# Nanobody design against a cupin domain-containing protein

The target is a cupin domain-containing protein from Actinomycetes: MTLHVHLQTARTVGTAAATMRTLASPSSEPTMPFAVWRTELPAGSRGPEHTIDVDQFVVVVEGVIDVTVERSTYVVRSGDGLKLPAGASRTVSASGPAAAATLTVGQPGARASVGDADPVLVPWTA

The starting nanobody, numbered sequentially rather than by an antibody scheme: QVQLQESGGGLVQAGGSLRLSCAASGQTSSRYAMGWFRQAPGKEREFVALIIPPFDATYYADSVQGRFTISRDNAETTVYLQMNSLKPEDTAVYYCAAVLEPSYGREEDVDYWGQGTQVTVSS

Backbone model:
């Protein structure tokens, strides 16, 4: 078991809105009961509206994010966290002038849905 | 139930570019991740790139990061691999792949393969 995980060698997956770097998951540590990843959001990024089938908890480590959960929008500042309930629709944005970064923890093997589409495995959580 | 057909391979000088295409037919769906593997002479087939629904998340082998770009058309039936800054070590047969349960580009997870298209990069 490798105890020290280096961000620069973490498995990295990109989307149009963000870059995700996995710090912990069963893929690297089969007995790991959770997934932890860093998300980097460029200034002005807006992710897609989606649902996730498990609870997640996000902490902002740099900058500010705006998270719409269902019909409510939360401005989450560096040092603060937000619970993302399973099944709740969400959109995550970095609307301010600076990039943002978060750390998120949740159950491994989360599945995401966009609109009525069938749920699909979220790769940075597996 | 899924057929994959590659095109776009060929001969190119080092530093050049090529774009590969892979058309999918049959029981394709928005749930399949699509990607590329390659096999150089005398070597094992290795992962190149993967594009994963529904966010079109992309994942690349370290050796091609920053030089290759995977993308998908709006109908999600064709996947592209844009290969820039090609090097002689990129010479290989390139295979399109469809993966229902993607996991970090492992060959054993691939559900369907294309026939392959040759890419040759001359020095």
């Amino acid at each position: 078991m490798t105890l020290h995980v280096h961000l620069q060698t973490a498995r990295t997956v990109g989307t149009a809105a963000a870059t995700m770097r996995t710090l912990a998951s069963p893929s690297s540590e089969p007995t790991m009961p959770f997934a932890v990843w860093r998300t980097e959001l460029p200034a002005g990024s807006r992710g897609p509206e989606h649902t996730i089938d498990v609870d997640q908890f996000v902490v902002v480590v740099e900058g500010v994010i705006d998270v719409t959960v269902e019909r409510s929008t939360y401005v989450v500042r560096s040092g603060d966290g937000l619970k993302l309930p399973a099944g709740a629709s969400r959109t995550v944005s970095a609307s301010g002038p600076a990039a943002a970064a978060t750390l998120t923890v949740g159950q491994p093997g989360a599945r995401a849905s966009v609109g009525d589409a069938d749920p699909v495995l979220v790769p940075w959580t597996a | 139930q899924v057929q994959l057909q590659e095109s776009g391979g060929g001969l190119v000088q080092a530093g050049g570019s090529l774009r590969l295409s892979c058309a999918a037919s049959g029981q394709t769906s928005s749930r399949y991740a699509m990607g590329w593997f390659r096999q150089a002479p005398g070597k094992e087939r290795e992962f190149v790139a993967l594009i994963i629904p529904p966010f079109d998340a992309t994942y690349y082998a370290d050796s091609v990061q920053g030089r290759f770009t995977i993308s998908r058309d709006n109908a999600e039936t064709t996947v592209y691999l844009q290969m820039n800054s090609l090097k002689p070590e990129d010479t290989a047969v390139y295979y399109c792949a469809a993966v229902l349960e993607p996991s970090y580009g492992r060959e054993e997870d691939v559900d369907y393969w294309g026939q392959g298209t040759q890419v040759t990069v001359s020095s």

All structures and binding outcomes here are computed predictions, not laboratory measurements.

## CDR2 positions 55 and 57

Round 1 puts leucine in place of the binder's Phe55, whose ring rests against the target's Pro48, His50, Ala112, Val114 and Trp124. Computed binding goes down. Leucine keeps only Pro48, and the binder's Tyr104 loses a hydrogen bond to the backbone of target Ala126. The smaller side chain probably cannot span this broad, mostly nonpolar patch.

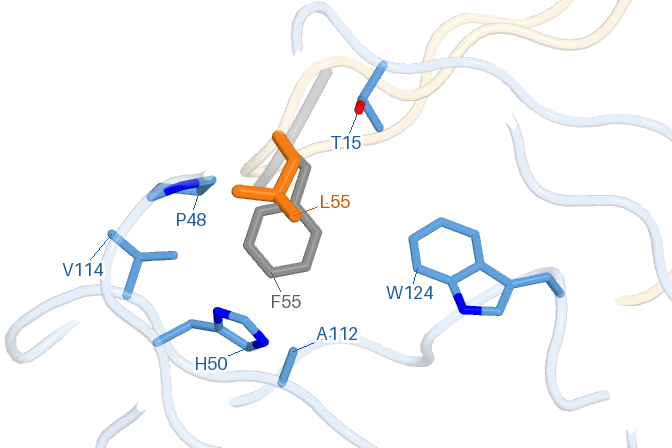
Leucine (orange) in place of the binder's Phe55 (gray), with target residues in blue, including Pro48, His50, Val114 and Trp124. These views use one predicted model apiece and draw its polar contacts as dashes; only those that persist from model to model count as bonds in the text.

Round 2 tries threonine in place of the binder's Ala57, which only grazes the target's Val13, Gly14, Thr15, Pro123 and Trp124. The swap is predicted to weaken binding greatly. No reliable bound arrangement emerges, so there are no new contacts to read. Alanine may sit in a gap too narrow for more.

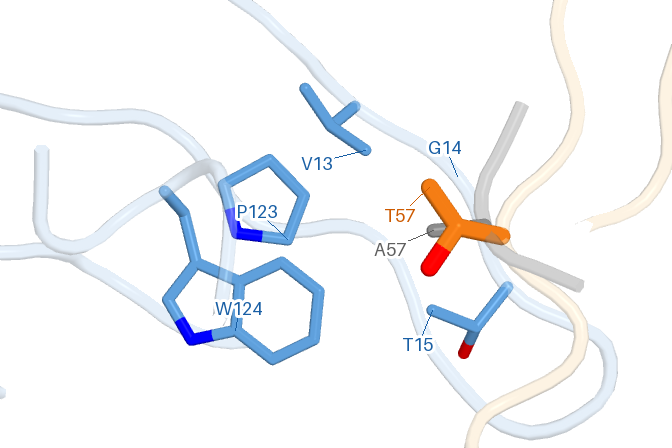
Threonine in place of Ala57, near target Val13, Gly14, Thr15, Pro123 and Trp124.

In round 3, valine goes in place of the same lightly touching Ala57. It underperforms badly in silico, again without a trustworthy complex. Valine resembles threonine in shape but lacks the hydroxyl, which points to bulk rather than polarity as the trouble.

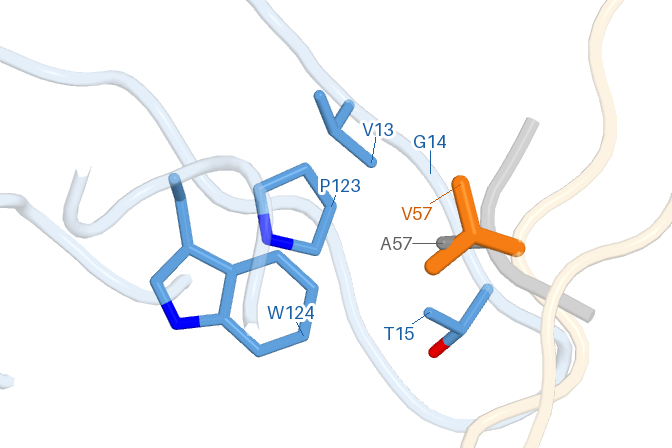
Valine in place of Ala57, beside the target's Val13 to Thr15, Pro123 and Trp124.

## CDR3 position 104 and the CDR2 loop

Round 4 places asparagine at the binder's Tyr104. The tyrosine lies against the target's Arg11, Ser27 and Ala126, hydrogen bonding to Arg11, Ser27 and the Ala126 backbone. This design is predicted to bind worse. Asparagine merely brushes Arg11 and Ser27, and binder Phe55 loses target Val114. A short amide seems unable to replace the reach and surface of a ring.

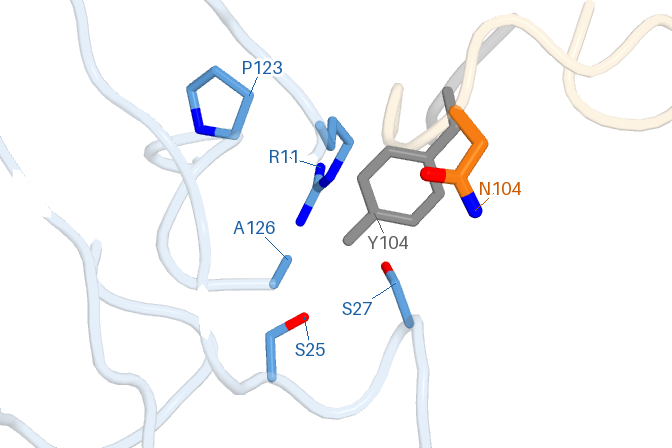
Asparagine in place of Tyr104, with target Arg11, Ser27 and Ala126.

Round 5 tests asparagine in place of the binder's Ala57, next to the target's Val13 to Thr15 strand. Computed binding falls sharply, and the binder cannot be placed with confidence. A polar side chain that branches farther out apparently fits no better.

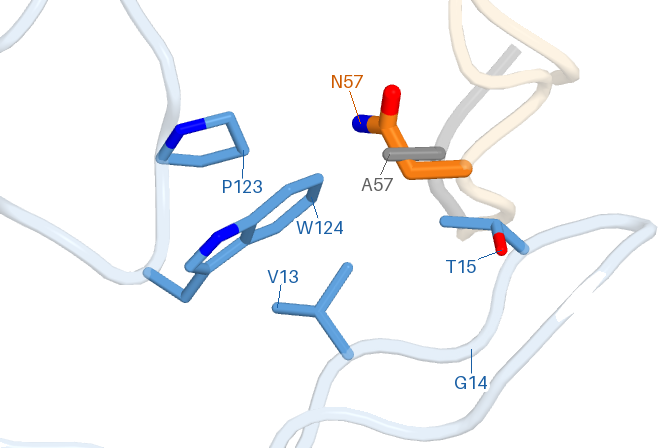
Asparagine in place of Ala57, among target Val13, Gly14, Thr15, Pro123 and Trp124.

Round 6 brings tyrosine in place of the binder's Pro54, which contacts the target's Val114 and Val120. The swap is computed to be unfavorable. Tyrosine hydrogen bonds to target His50 and meets Ala112 and Trp124, but leaves both valines. Binder Phe55 also loses Ala112, and Tyr104 its bond to the Ala126 backbone. The long ring may intrude on the patch that Phe55 uses.

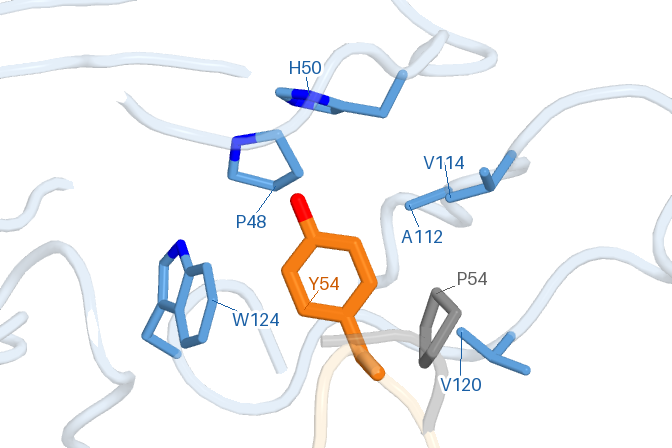
Tyrosine in place of Pro54, with target His50, Ala112, Val114, Val120 and Trp124.

Round 7 has glutamine in place of the binder's Asp56, which hardly reaches target Gly14. Computed binding stays about level, and the starting design remains the running best. Glutamine is just as peripheral, so the charge here probably matters little. Binder Tyr104 loses its bond to the target's Ala126 backbone, at no evident cost.

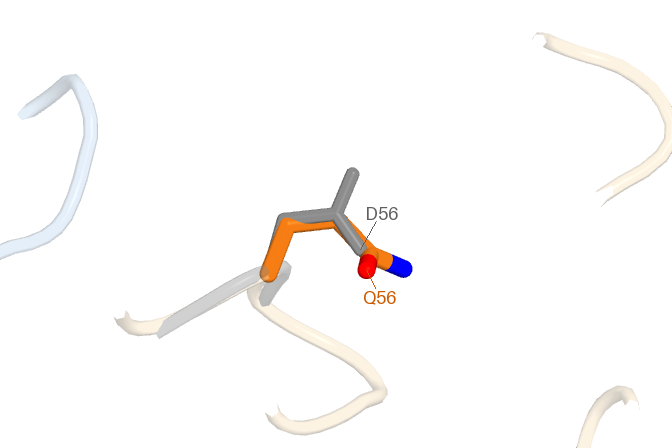
Glutamine in place of Asp56, with no target residue close enough to draw.

## Around the target's Pro123

Round 8 introduces tyrosine in place of the binder's Ile52, which leans on target Pro123. It outperforms the starting design in silico and becomes the running best. Tyrosine has the same partner, while binder Phe55 loses target Ala112, so the contacts alone do not explain the gain. Aromatic rings often stack well on proline, which may be the reason.

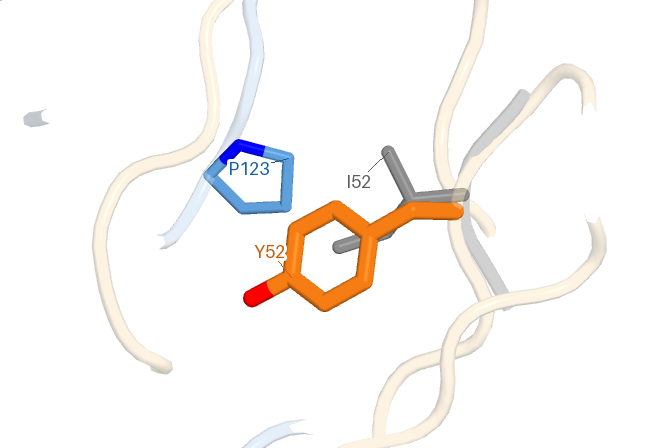
Tyrosine in place of Ile52, next to target Pro123.

Round 9 follows with lysine in place of the binder's new Tyr52, the partner of target Pro123. The design is predicted to bind far worse and yields no dependable complex, so tyrosine stays. A flexible, charged side chain is plausibly a poor cover for the nonpolar proline ring.

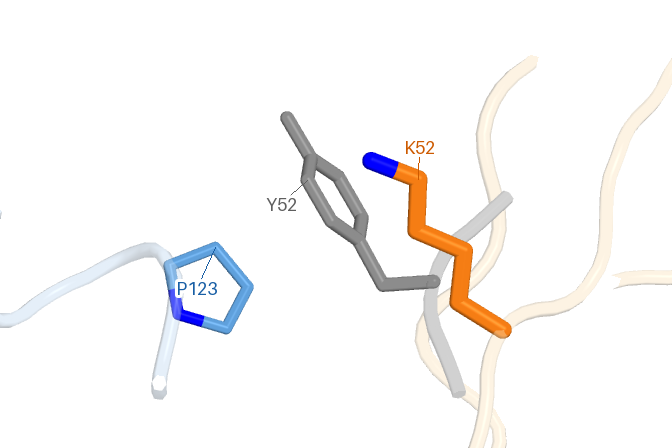
Lysine in place of Tyr52, with target Pro123.

Round 10 puts tryptophan in place of the binder's Tyr104, which in the running best rests on the target's Arg11 and Ser27. Computed binding goes up, and the swap is carried forward. Tryptophan keeps Arg11, extends to target Val13, Pro123 and Trp124, and hydrogen bonds to Ser27 and the Ala126 backbone. Binder Tyr59 gives up Arg11. The larger ring likely helps by bridging the target's Val13 strand and the short helix holding Pro123 and Trp124.

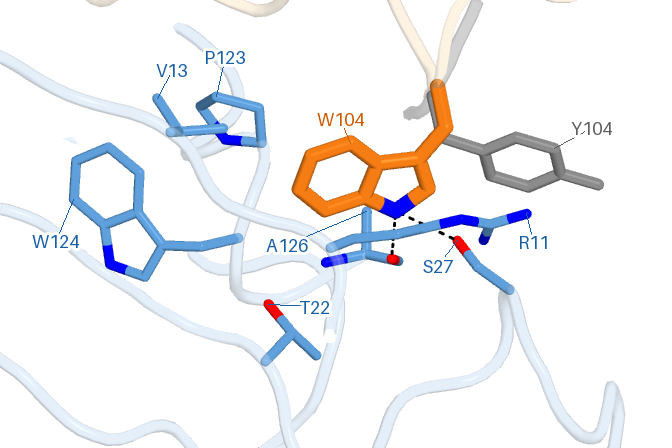
Tryptophan in place of Tyr104, with target Arg11, Val13, Ser27, Pro123, Trp124 and Ala126.

## CDR2 from position 54 to 58

Round 11 tries histidine in place of the binder's Thr58, whose backbone hydrogen bonds to that of target Gly14. Predicted binding is essentially unchanged, and threonine stays. Histidine preserves that link, adds a further hydrogen bond to the Gly14 backbone and lies against Gly14 and Thr15. The main chain seems to do the useful work here.

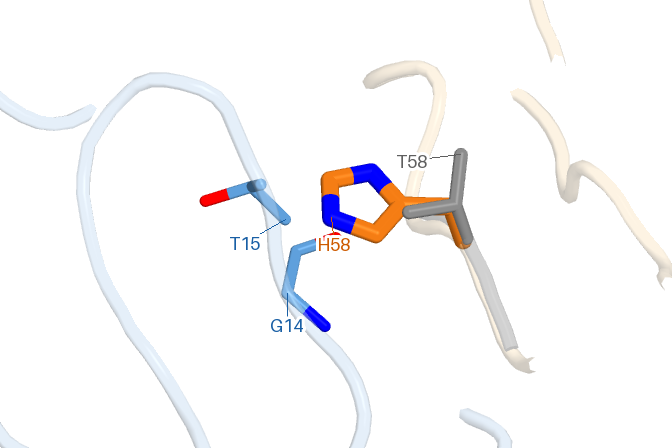
Histidine in place of Thr58, beside target Gly14 and Thr15.

In round 12, leucine goes in place of the binder's Pro54, still in contact with the target's Val114 and Val120. The swap is predicted to strengthen binding and joins the running best. Leucine leaves Val114 but holds Val120 and adds Ala112, Val122 and Trp124, while binder Phe55 gains target Thr15. A medium aliphatic side chain appears to fill this nonpolar hollow better than proline or the bulkier tyrosine, though tyrosine was tried on an earlier design.

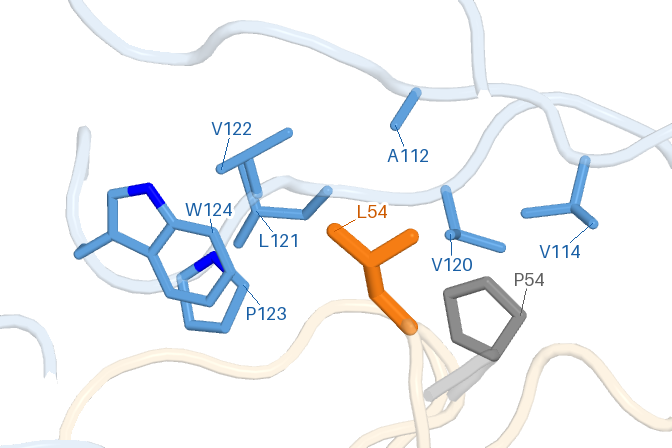
Leucine in place of Pro54, with target Ala112, Val114, Val120, Val122 and Trp124.

Round 13 uses glycine in place of the binder's Asp56, at the fringe of target Gly14. It performs about as well as the running best in silico and is not kept. Glycine likewise only skims Gly14, further suggesting that this side chain contributes little.

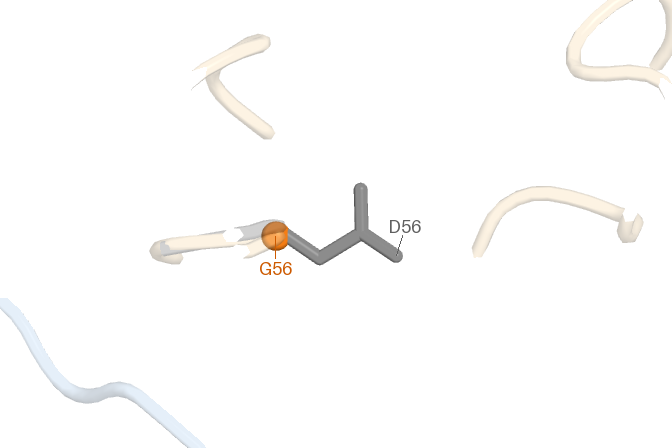
Glycine in place of Asp56, with no target residue near enough to show.

Round 14 sets tryptophan in place of the binder's Ala57, now in faint contact with the target's Val13, Gly14, Thr15 and Trp124. The swap is computed to be strongly unfavorable. Tryptophan does press against target Val13, Thr15, Val120, Val122, Pro123 and Trp124, but its neighbors rearrange. Binder Leu54 trades Ala112 and Val122 for Ala117, Phe55 gains Ala112 and Ser113, and Arg31 in CDR1 loses Val120. The ring probably makes room by pushing the loop out of its fit, so more contact need not mean better predicted binding.

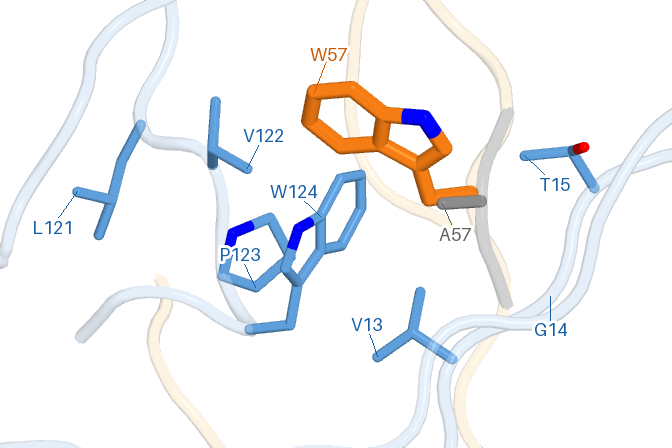
Tryptophan in place of Ala57, with target Val13, Thr15, Val122, Pro123 and Trp124.

Round 15 puts aspartate in place of the binder's Thr58, paired through its backbone with target Gly14. Computed binding hardly moves, and threonine is retained. Aspartate keeps the same backbone hydrogen bond, consistent with a contact that depends little on the side chain.

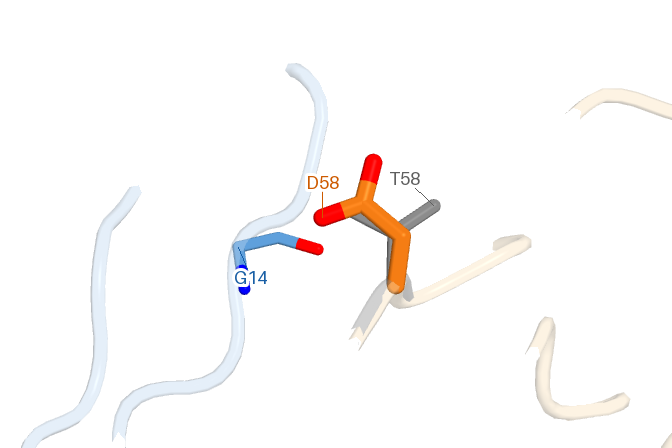
Aspartate in place of Thr58, next to target Gly14.

## What the target wants from a binder

The best design overall comes from round 12 and carries tyrosine in place of Ile52, leucine in place of Pro54 and tryptophan in place of Tyr104. Its modelled interface is confident, and it is predicted to bind far better than the start.

Its sequence is: QVQLQESGGGLVQAGGSLRLSCAASGQTSSRYAMGWFRQAPGKEREFVALIYPLFDATYYADSVQGRFTISRDNAETTVYLQMNSLKPEDTAVYYCAAVLEPSWGREEDVDYWGQGTQVTVSS

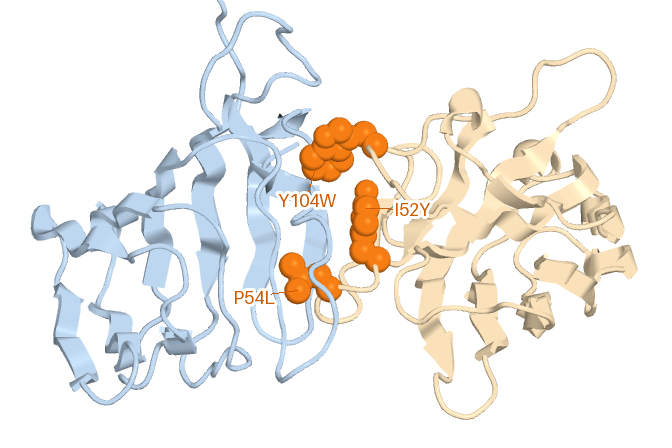
The final complex, with the target pale blue, the binder pale orange and the side chains that differ from the start as orange spheres.

The predictions favor nonpolar side chains of well-matched size around the target's Val120 to Trp124. On the binder, that means an aromatic ring at 52 against Pro123, and leucine at 54 among Ala112, Val120, Val122 and Trp124. It also means phenylalanine at 55 across Pro48, His50, Val114 and Trp124, and tryptophan at 104 reaching from Arg11 and Ser27 to Pro123 and Trp124.

The backbone hydrogen bond from binder position 58 to target Gly14 persists with each side chain tried, and position 56 looks similarly tolerant. Binder Glu101 forms a salt bridge with target Arg111, while binder Arg31, Pro53, Tyr59 and Pro102 add packing, but no swap tests their importance.

The predictions argue most strongly against anything larger than alanine at binder position 57 and against lysine at 52. They also disfavor tyrosine at 54 and the smaller, nonaromatic replacements tried at 55 and 104.